The target is the outer-membrane lipoprotein LolB from Chromohalobacter salexigens.

Target sequence: CASQAPSPDQSRDRGDWEAQIERLQTLDAWSLAGKVGLRTNEGSESANIDWQQRPDTYRILISGPFGAGRTLLTGRPGAVTLTNGEGRFEAETPEALMEQQLGWSLPISALDYWVRGLPAPEGGERIEHDEQGFPQQLRQFGWTIEYRDWTRADTLWMPRRLVMTYGELRATLVANQWQLLSDT

Starting nanobody, numbered sequentially along the chain: QVQLQESGGGLVQPGGSLRLSCAASGFTISTSIMSWVRQAPGEGREWVSDIGSSGTYIYYADSVKGRFTIARDNVKNTLYLLMDSLKSDDTAVYYCARIGPRLLSPKKFAYWGQGTQVTVSS

This is the structural model for those sequences.
Amino acid sequence: CASQAPSPDQSRDRGDWEAQIERLQTLDAWSLAGKVGLRTNEGSESANIDWQQRPDTYRILISGPFGAGRTLLTGRPGAVTLTNGEGRFEAETPEALMEQQLGWSLPISALDYWVRGLPAPEGGERIEHDEQGFPQQLRQFGWTIEYRDWTRADTLWMPRRLVMTYGELRATLVANQWQLLSDT
Amino acid sequence: QVQLQESGGGLVQPGGSLRLSCAASGFTISTSIMSWVRQAPGEGREWVSDIGSSGTYIYYADSVKGRFTIARDNVKNTLYLLMDSLKSDDTAVYYCARIGPRLLSPKKFAYWGQGTQVTVSS
Repeated sequence: CASQAPSPDQSRDRGDWEAQIERLQTLDAWSLAGKVGLRTNEGSESANIDWQQRPDTYRILISGPFGAGRTLLTGRPGAVTLTNGEGRFEAETPEALMEQQLGWSLPISALDYWVRGLPAPEGGERIEHDEQGFPQQLRQFGWTIEYRDWTRADTLWMPRRLVMTYGELRATLVANQWQLLSDT
Repeated sequence: QVQLQESGGGLVQPGGSLRLSCAASGFTISTSIMSWVRQAPGEGREWVSDIGSSGTYIYYADSVKGRFTIARDNVKNTLYLLMDSLKSDDTAVYYCARIGPRLLSPKKFAYWGQGTQVTVSS
């Protein structure tokens, strides 16, 4: 039995990124569990995140440490609901609900791509790569996404830690667990 | 230093109009969600209107819908509230504020100005 285990990112080889891009682009069902942090000039807040993504729907649960508080965002095109301790709210887009109820927004449709290491398809992106050829920094729509760590999920390398900045706002996502779902 | 400074208040008759301004310094409103809130004498603060960072998402309290218009000028770093068809019930000190980003915390306003007085009386 092994007496030590190196970091998962130490196993990434040159060429692995290019070999997996198409599979990441077609991956439309997955879940992740981990931590999310929000930092501004006024302070910081962190929470647990559970995100279930399907081709036409999504469910994002943000919950506090020790079971304190929750925000649930569920939706499909044209019909999005946000539920928290203050009530249940509906809108046509998740961005509208986030601005109205949380005081900030992140383009959720773009985040769906960014959490997989991909730019959103609308273009305008700039990508810098690390020594292994994996994305290190992605800039798109005024956001800067820094990929600080990668993890192996099944046969794909998925982002493990993202730091996303826009102006003074900094959001951190740590994906402690990925589940990649195969819909054939 | 972050500062919000309201202006444009005054005395008007019922049915009159005013345009309030809120000049921001120390931050750019272009990346912020901004709000107008008012406080009548002896009462708590009442939310009036929000405008999203892009100007696309705009919301009003029921008591002011159809009469008030919120707007932003990102070049001048200034927030506006155009008030038409004013009523005596609109008499209050009007504040602009930045909505503080959150995940689970209660909704809060991060920065406040000193306010500008609007008085509607015949």

Every structure and binding outcome here comes from prediction, and none from measurement.

The first mutant is G100A/R102L, in CDR3. Binder G100 only grazes the target, whereas R102 forms a salt bridge with target E86, lies against target L102 and hydrogen bonds to the target backbone at Q101, L102 and W104. Carrying both swaps, the binder is predicted to bind less well than the starting design. No reliable pose emerges, and the effects of the two swaps cannot be separated.

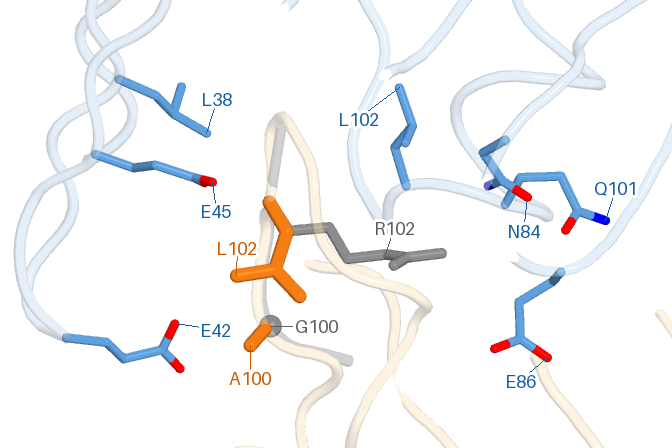
G100A/R102L near target E86, Q101 and L102, with old side chains in gray, new ones in orange and target residues in blue. Here and below, any dashes link polar atoms that lie close in one sampled model; the text counts only contacts that most of the models share.

R102S changes the same arginine alone. The modelled complex appears less stable than the starting one, and the binder cannot be placed with confidence. In this background, the arginine's reach or charge probably supplies something that serine cannot.

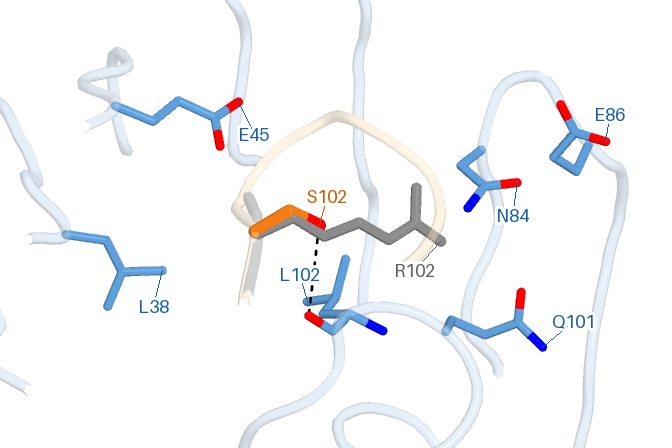
R102S beside target E45, E86, Q101 and L102.

Y57R/Y111T replaces two binder tyrosines, one in CDR2 resting on target A96 and E99, the other in CDR3 against target E42. This variant probably binds less avidly than the starting design, though the prediction is uncertain. Lost aromatic packing at either site could contribute, but there is no dependable pose to check.

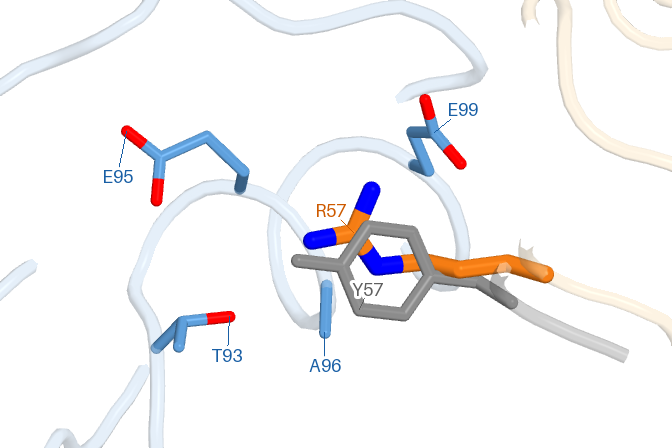
Y57R near target T93, E95, A96 and E99.

S105G removes a CDR3 serine that hydrogen bonds to target E45 through both backbone and side chain. Predicted affinity is about the same, and the swap is not kept. The glycine makes only marginal contact, and binder R102 loses its salt bridge to target E86, which suggests that this bridge is dispensable. New packing of binder Y57 and Y59 against target E95 and A96 may compensate.

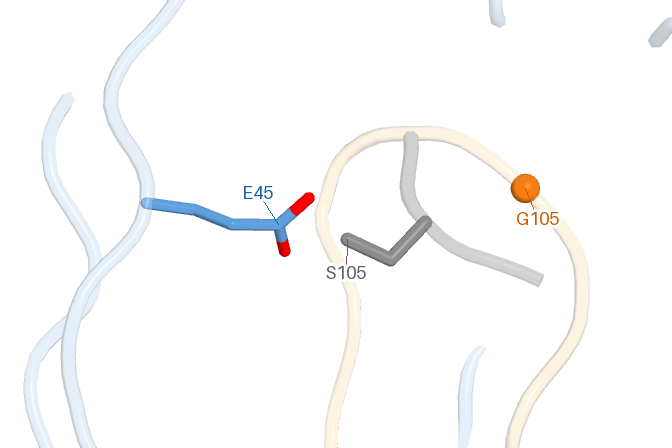
S105G beside target E45.

R102Y puts an aromatic ring in place of the arginine that reaches target E86 and Q101. Predicted engagement of the target wanes relative to the starting design. The model settles on no clear pose, and bulk alone seems not to substitute for arginine here.

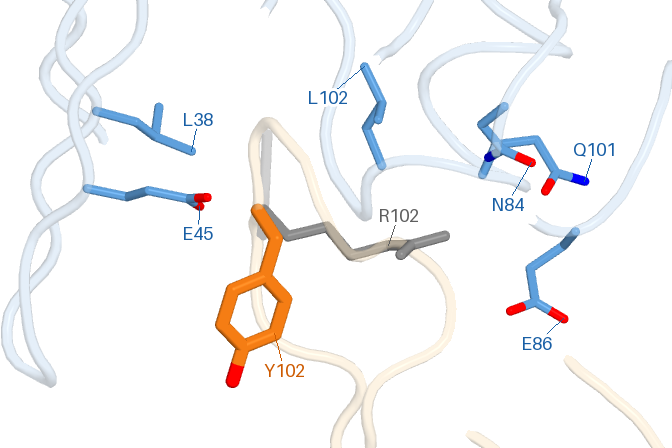
R102Y among target L38, E86, Q101 and L102.

P101Q alters a CDR3 proline that sits against target T40, W104 and L169. With this swap, predicted binding improves, and the mutant becomes the best design so far. The glutamine keeps the contacts with target T40 and W104, and its backbone forms a hydrogen bond to target E42. Proline has no amide hydrogen to donate, so freeing this backbone may explain the gain.

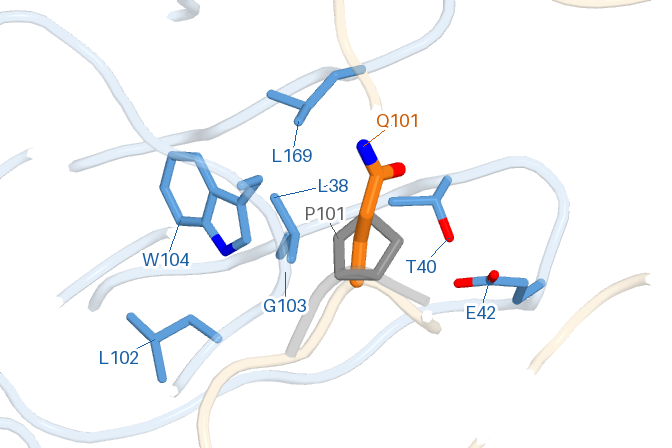
P101Q with target T40, E42, W104 and L169.

R98Y, made on the P101Q design, replaces a CDR3 arginine that now forms a salt bridge with target E42. The modelled complex appears far less stable than the best design so far. No trustworthy pose remains, plausibly because a neutral ring cannot supply the charge that complements this acidic loop.

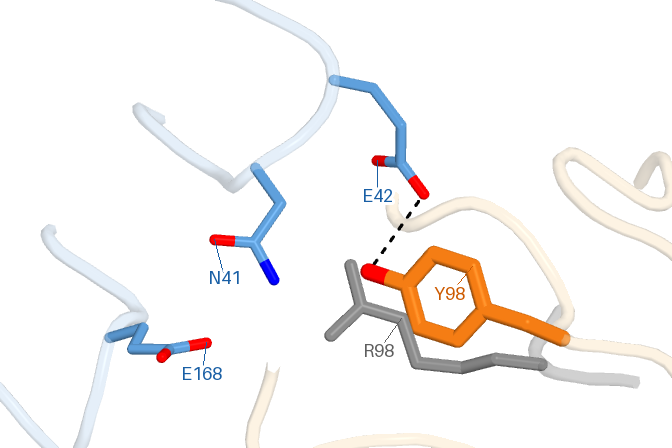
R98Y near target N41, E42 and E168.

A110N/Y111K changes two CDR3 residues that both lean on target E42, with Y111 also hydrogen bonding to the backbone of target N41. The variant is expected to bind far less avidly than the best design so far. Its pose is unresolved. Disturbed packing around this loop is a possible cause, though neither swap can be singled out.

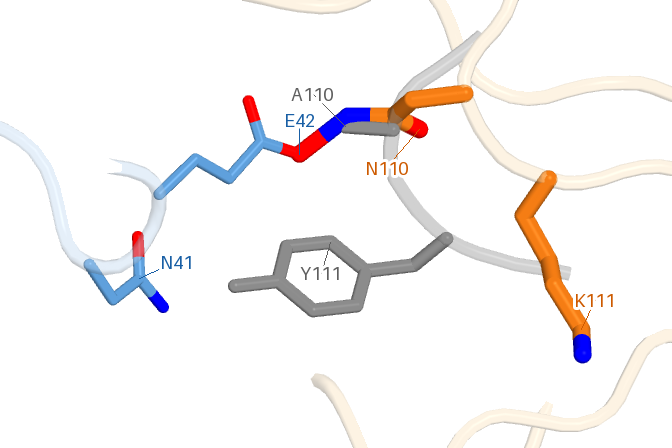
A110N/Y111K beside target N41 and E42.

S30R lengthens a CDR1 residue that has no consistent contact with the target. Predicted affinity improves slightly, and the swap is carried forward with P101Q. The arginine lies against target Y166, and binder R98 gains a hydrogen bond to target N41, while binder Y57 loses contact with target E99. The longer side chain probably helps by reaching an aromatic surface that serine cannot.

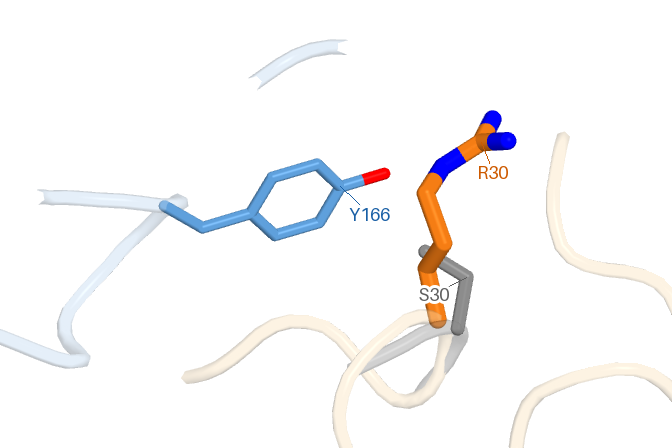
S30R beside target Y166.

I33V/K107R pairs two conservative swaps. Binder I33, in CDR1, touches target E99 and G103, and binder K107, in CDR3, hydrogen bonds to the backbone of target Q100. Predicted engagement intensifies, and both swaps join the best design so far. Valine and arginine make the same contacts as their predecessors, so the contacts neither explain the gain nor show which swap produces it.

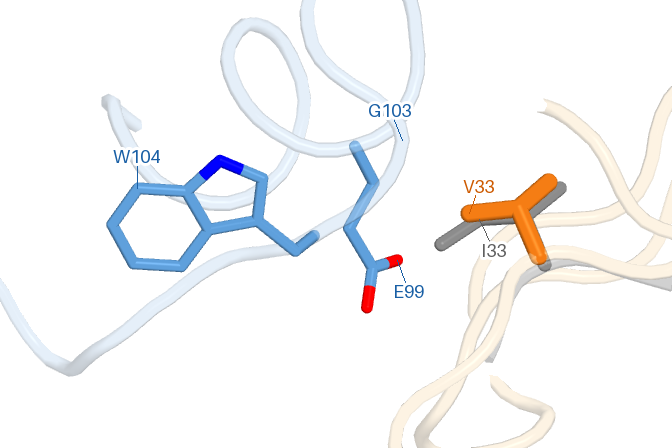
I33V with target E99, G103 and W104.

T31S/Q101P trims a CDR1 threonine that touches target Y166, and restores proline where the binder's glutamine meets target T40, E42 and W104. Carrying these swaps, the binder is predicted to bind less well than the best design so far. Both new residues reach target L169, but the backbone hydrogen bond to target E42 disappears, and binder R30 leaves target Y166. This fits the earlier benefit of P101Q, although T31S may also contribute.

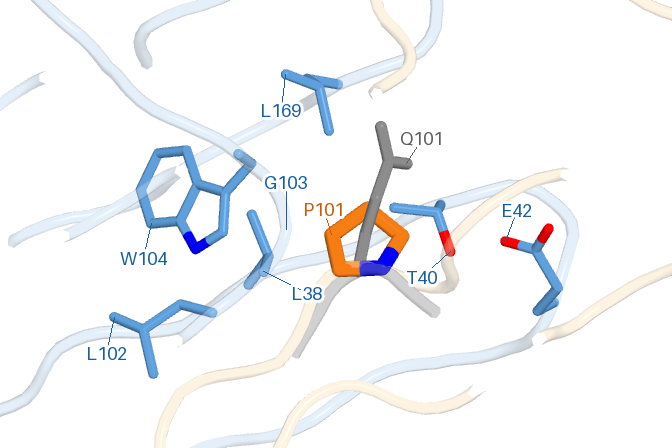
Q101P with target T40, E42, W104 and L169.

G100K adds a long, charged side chain to a CDR3 glycine that only brushes target E42, L102 and G103. The modelled complex appears about as stable as the best design so far, which stays unchanged. Lysine remains just as peripheral and forms no salt bridge with target E42, so its charge seems to go unused.

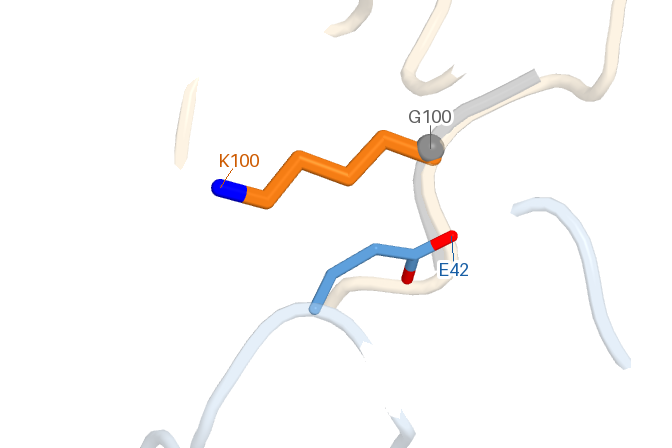
G100K near target E42.

R102S is now made in the S30R/I33V/P101Q/K107R background, where the arginine contacts target Q101, L102 and W104 but has no salt bridge to target E86. The variant is predicted to bind about as well as the best design so far, and is not kept. Serine preserves the backbone hydrogen bonds to target L102 and W104 while giving up the side-chain contacts. Because the same swap is harmful in the starting design, the accumulated changes appear to have reduced the dependence on this side chain.

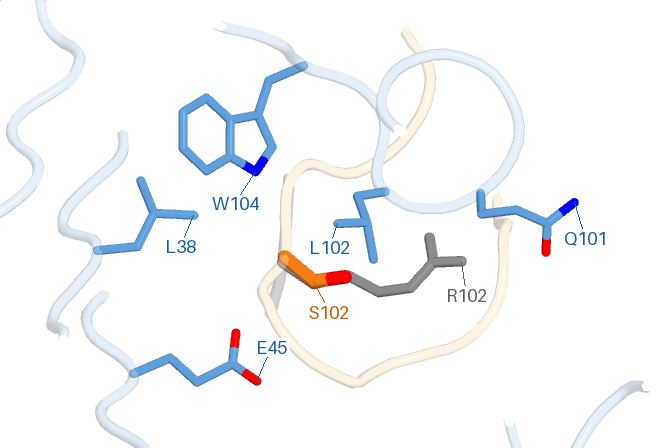
R102S beside target E45, Q101, L102 and W104.

S53A removes the hydroxyl from a CDR2 serine whose side chain and backbone both hydrogen bond to target E99. Predicted affinity is diminished relative to the best design so far. Alanine keeps only the backbone bond, and binder T28, R30 and Q101 lose contacts with target E168, Y166 and T40, respectively. The hydroxyl probably helps to seat the binder on this helical glutamate.

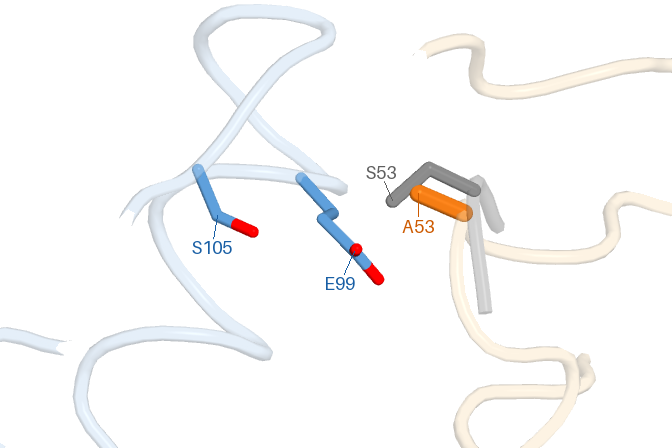
S53A near target E99 and S105.

T31Q extends the CDR1 threonine that rests on target Y166. Predicted engagement persists essentially unchanged, and the threonine is retained. Glutamine keeps the packing and adds a hydrogen bond to the backbone of target Y166. Binder R30 loses its contact with that tyrosine and binder T28 its bond to target E168, so gains and losses may cancel.

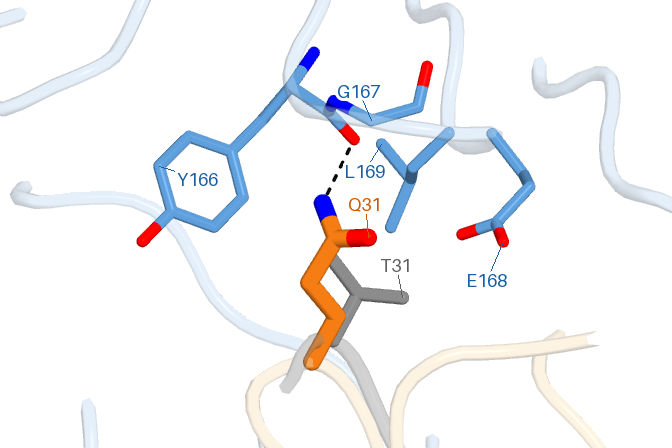
T31Q beside target Y166, G167, E168 and L169.

The best design overall is S30R/I33V/P101Q/K107R. It is predicted to bind far better than the starting nanobody, and its interface is modelled with moderate confidence.

Final sequence: QVQLQESGGGLVQPGGSLRLSCAASGFTIRTSVMSWVRQAPGEGREWVSDIGSSGTYIYYADSVKGRFTIARDNVKNTLYLLMDSLKSDDTAVYYCARIGQRLLSPRKFAYWGQGTQVTVSS

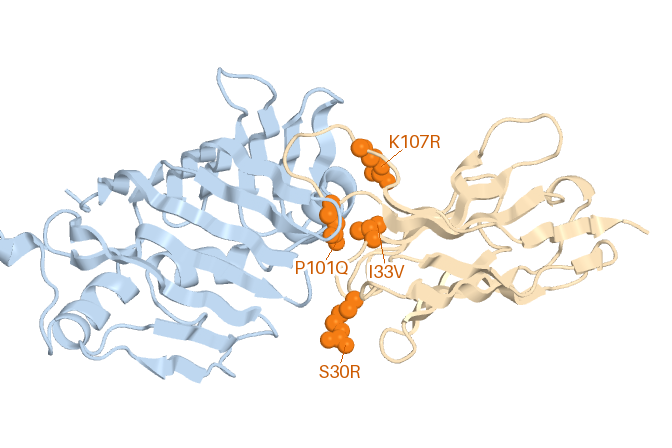
The final complex, with LolB in pale blue, the nanobody in pale orange and the side chains changed by S30R/I33V/P101Q/K107R as orange spheres.

The predictions favor a binder whose CDR3 holds the target's T40 to E42 segment closely. That means a positive charge at binder position 98, glutamine rather than proline at 101, and the small and aromatic pair A110 and Y111. Binder L103 and L104 cover the target strands around L38 and I62 and bond through their backbones to target E45, although neither is varied here. Outside CDR3, the models favor a hydroxyl at binder position 53 for target E99 and, slightly, arginine at 30 for target Y166. Binder V33 and R107 are supported only as a pair.

The binder swaps G100K, S105G and T31Q are tolerated without predicted benefit, and position 102 accepts serine in the improved background but prefers arginine in the starting one. The models disfavor removing the hydroxyl of binder S53 and, most strongly, R98Y and the paired A110N/Y111K, both of which replace partners of target E42.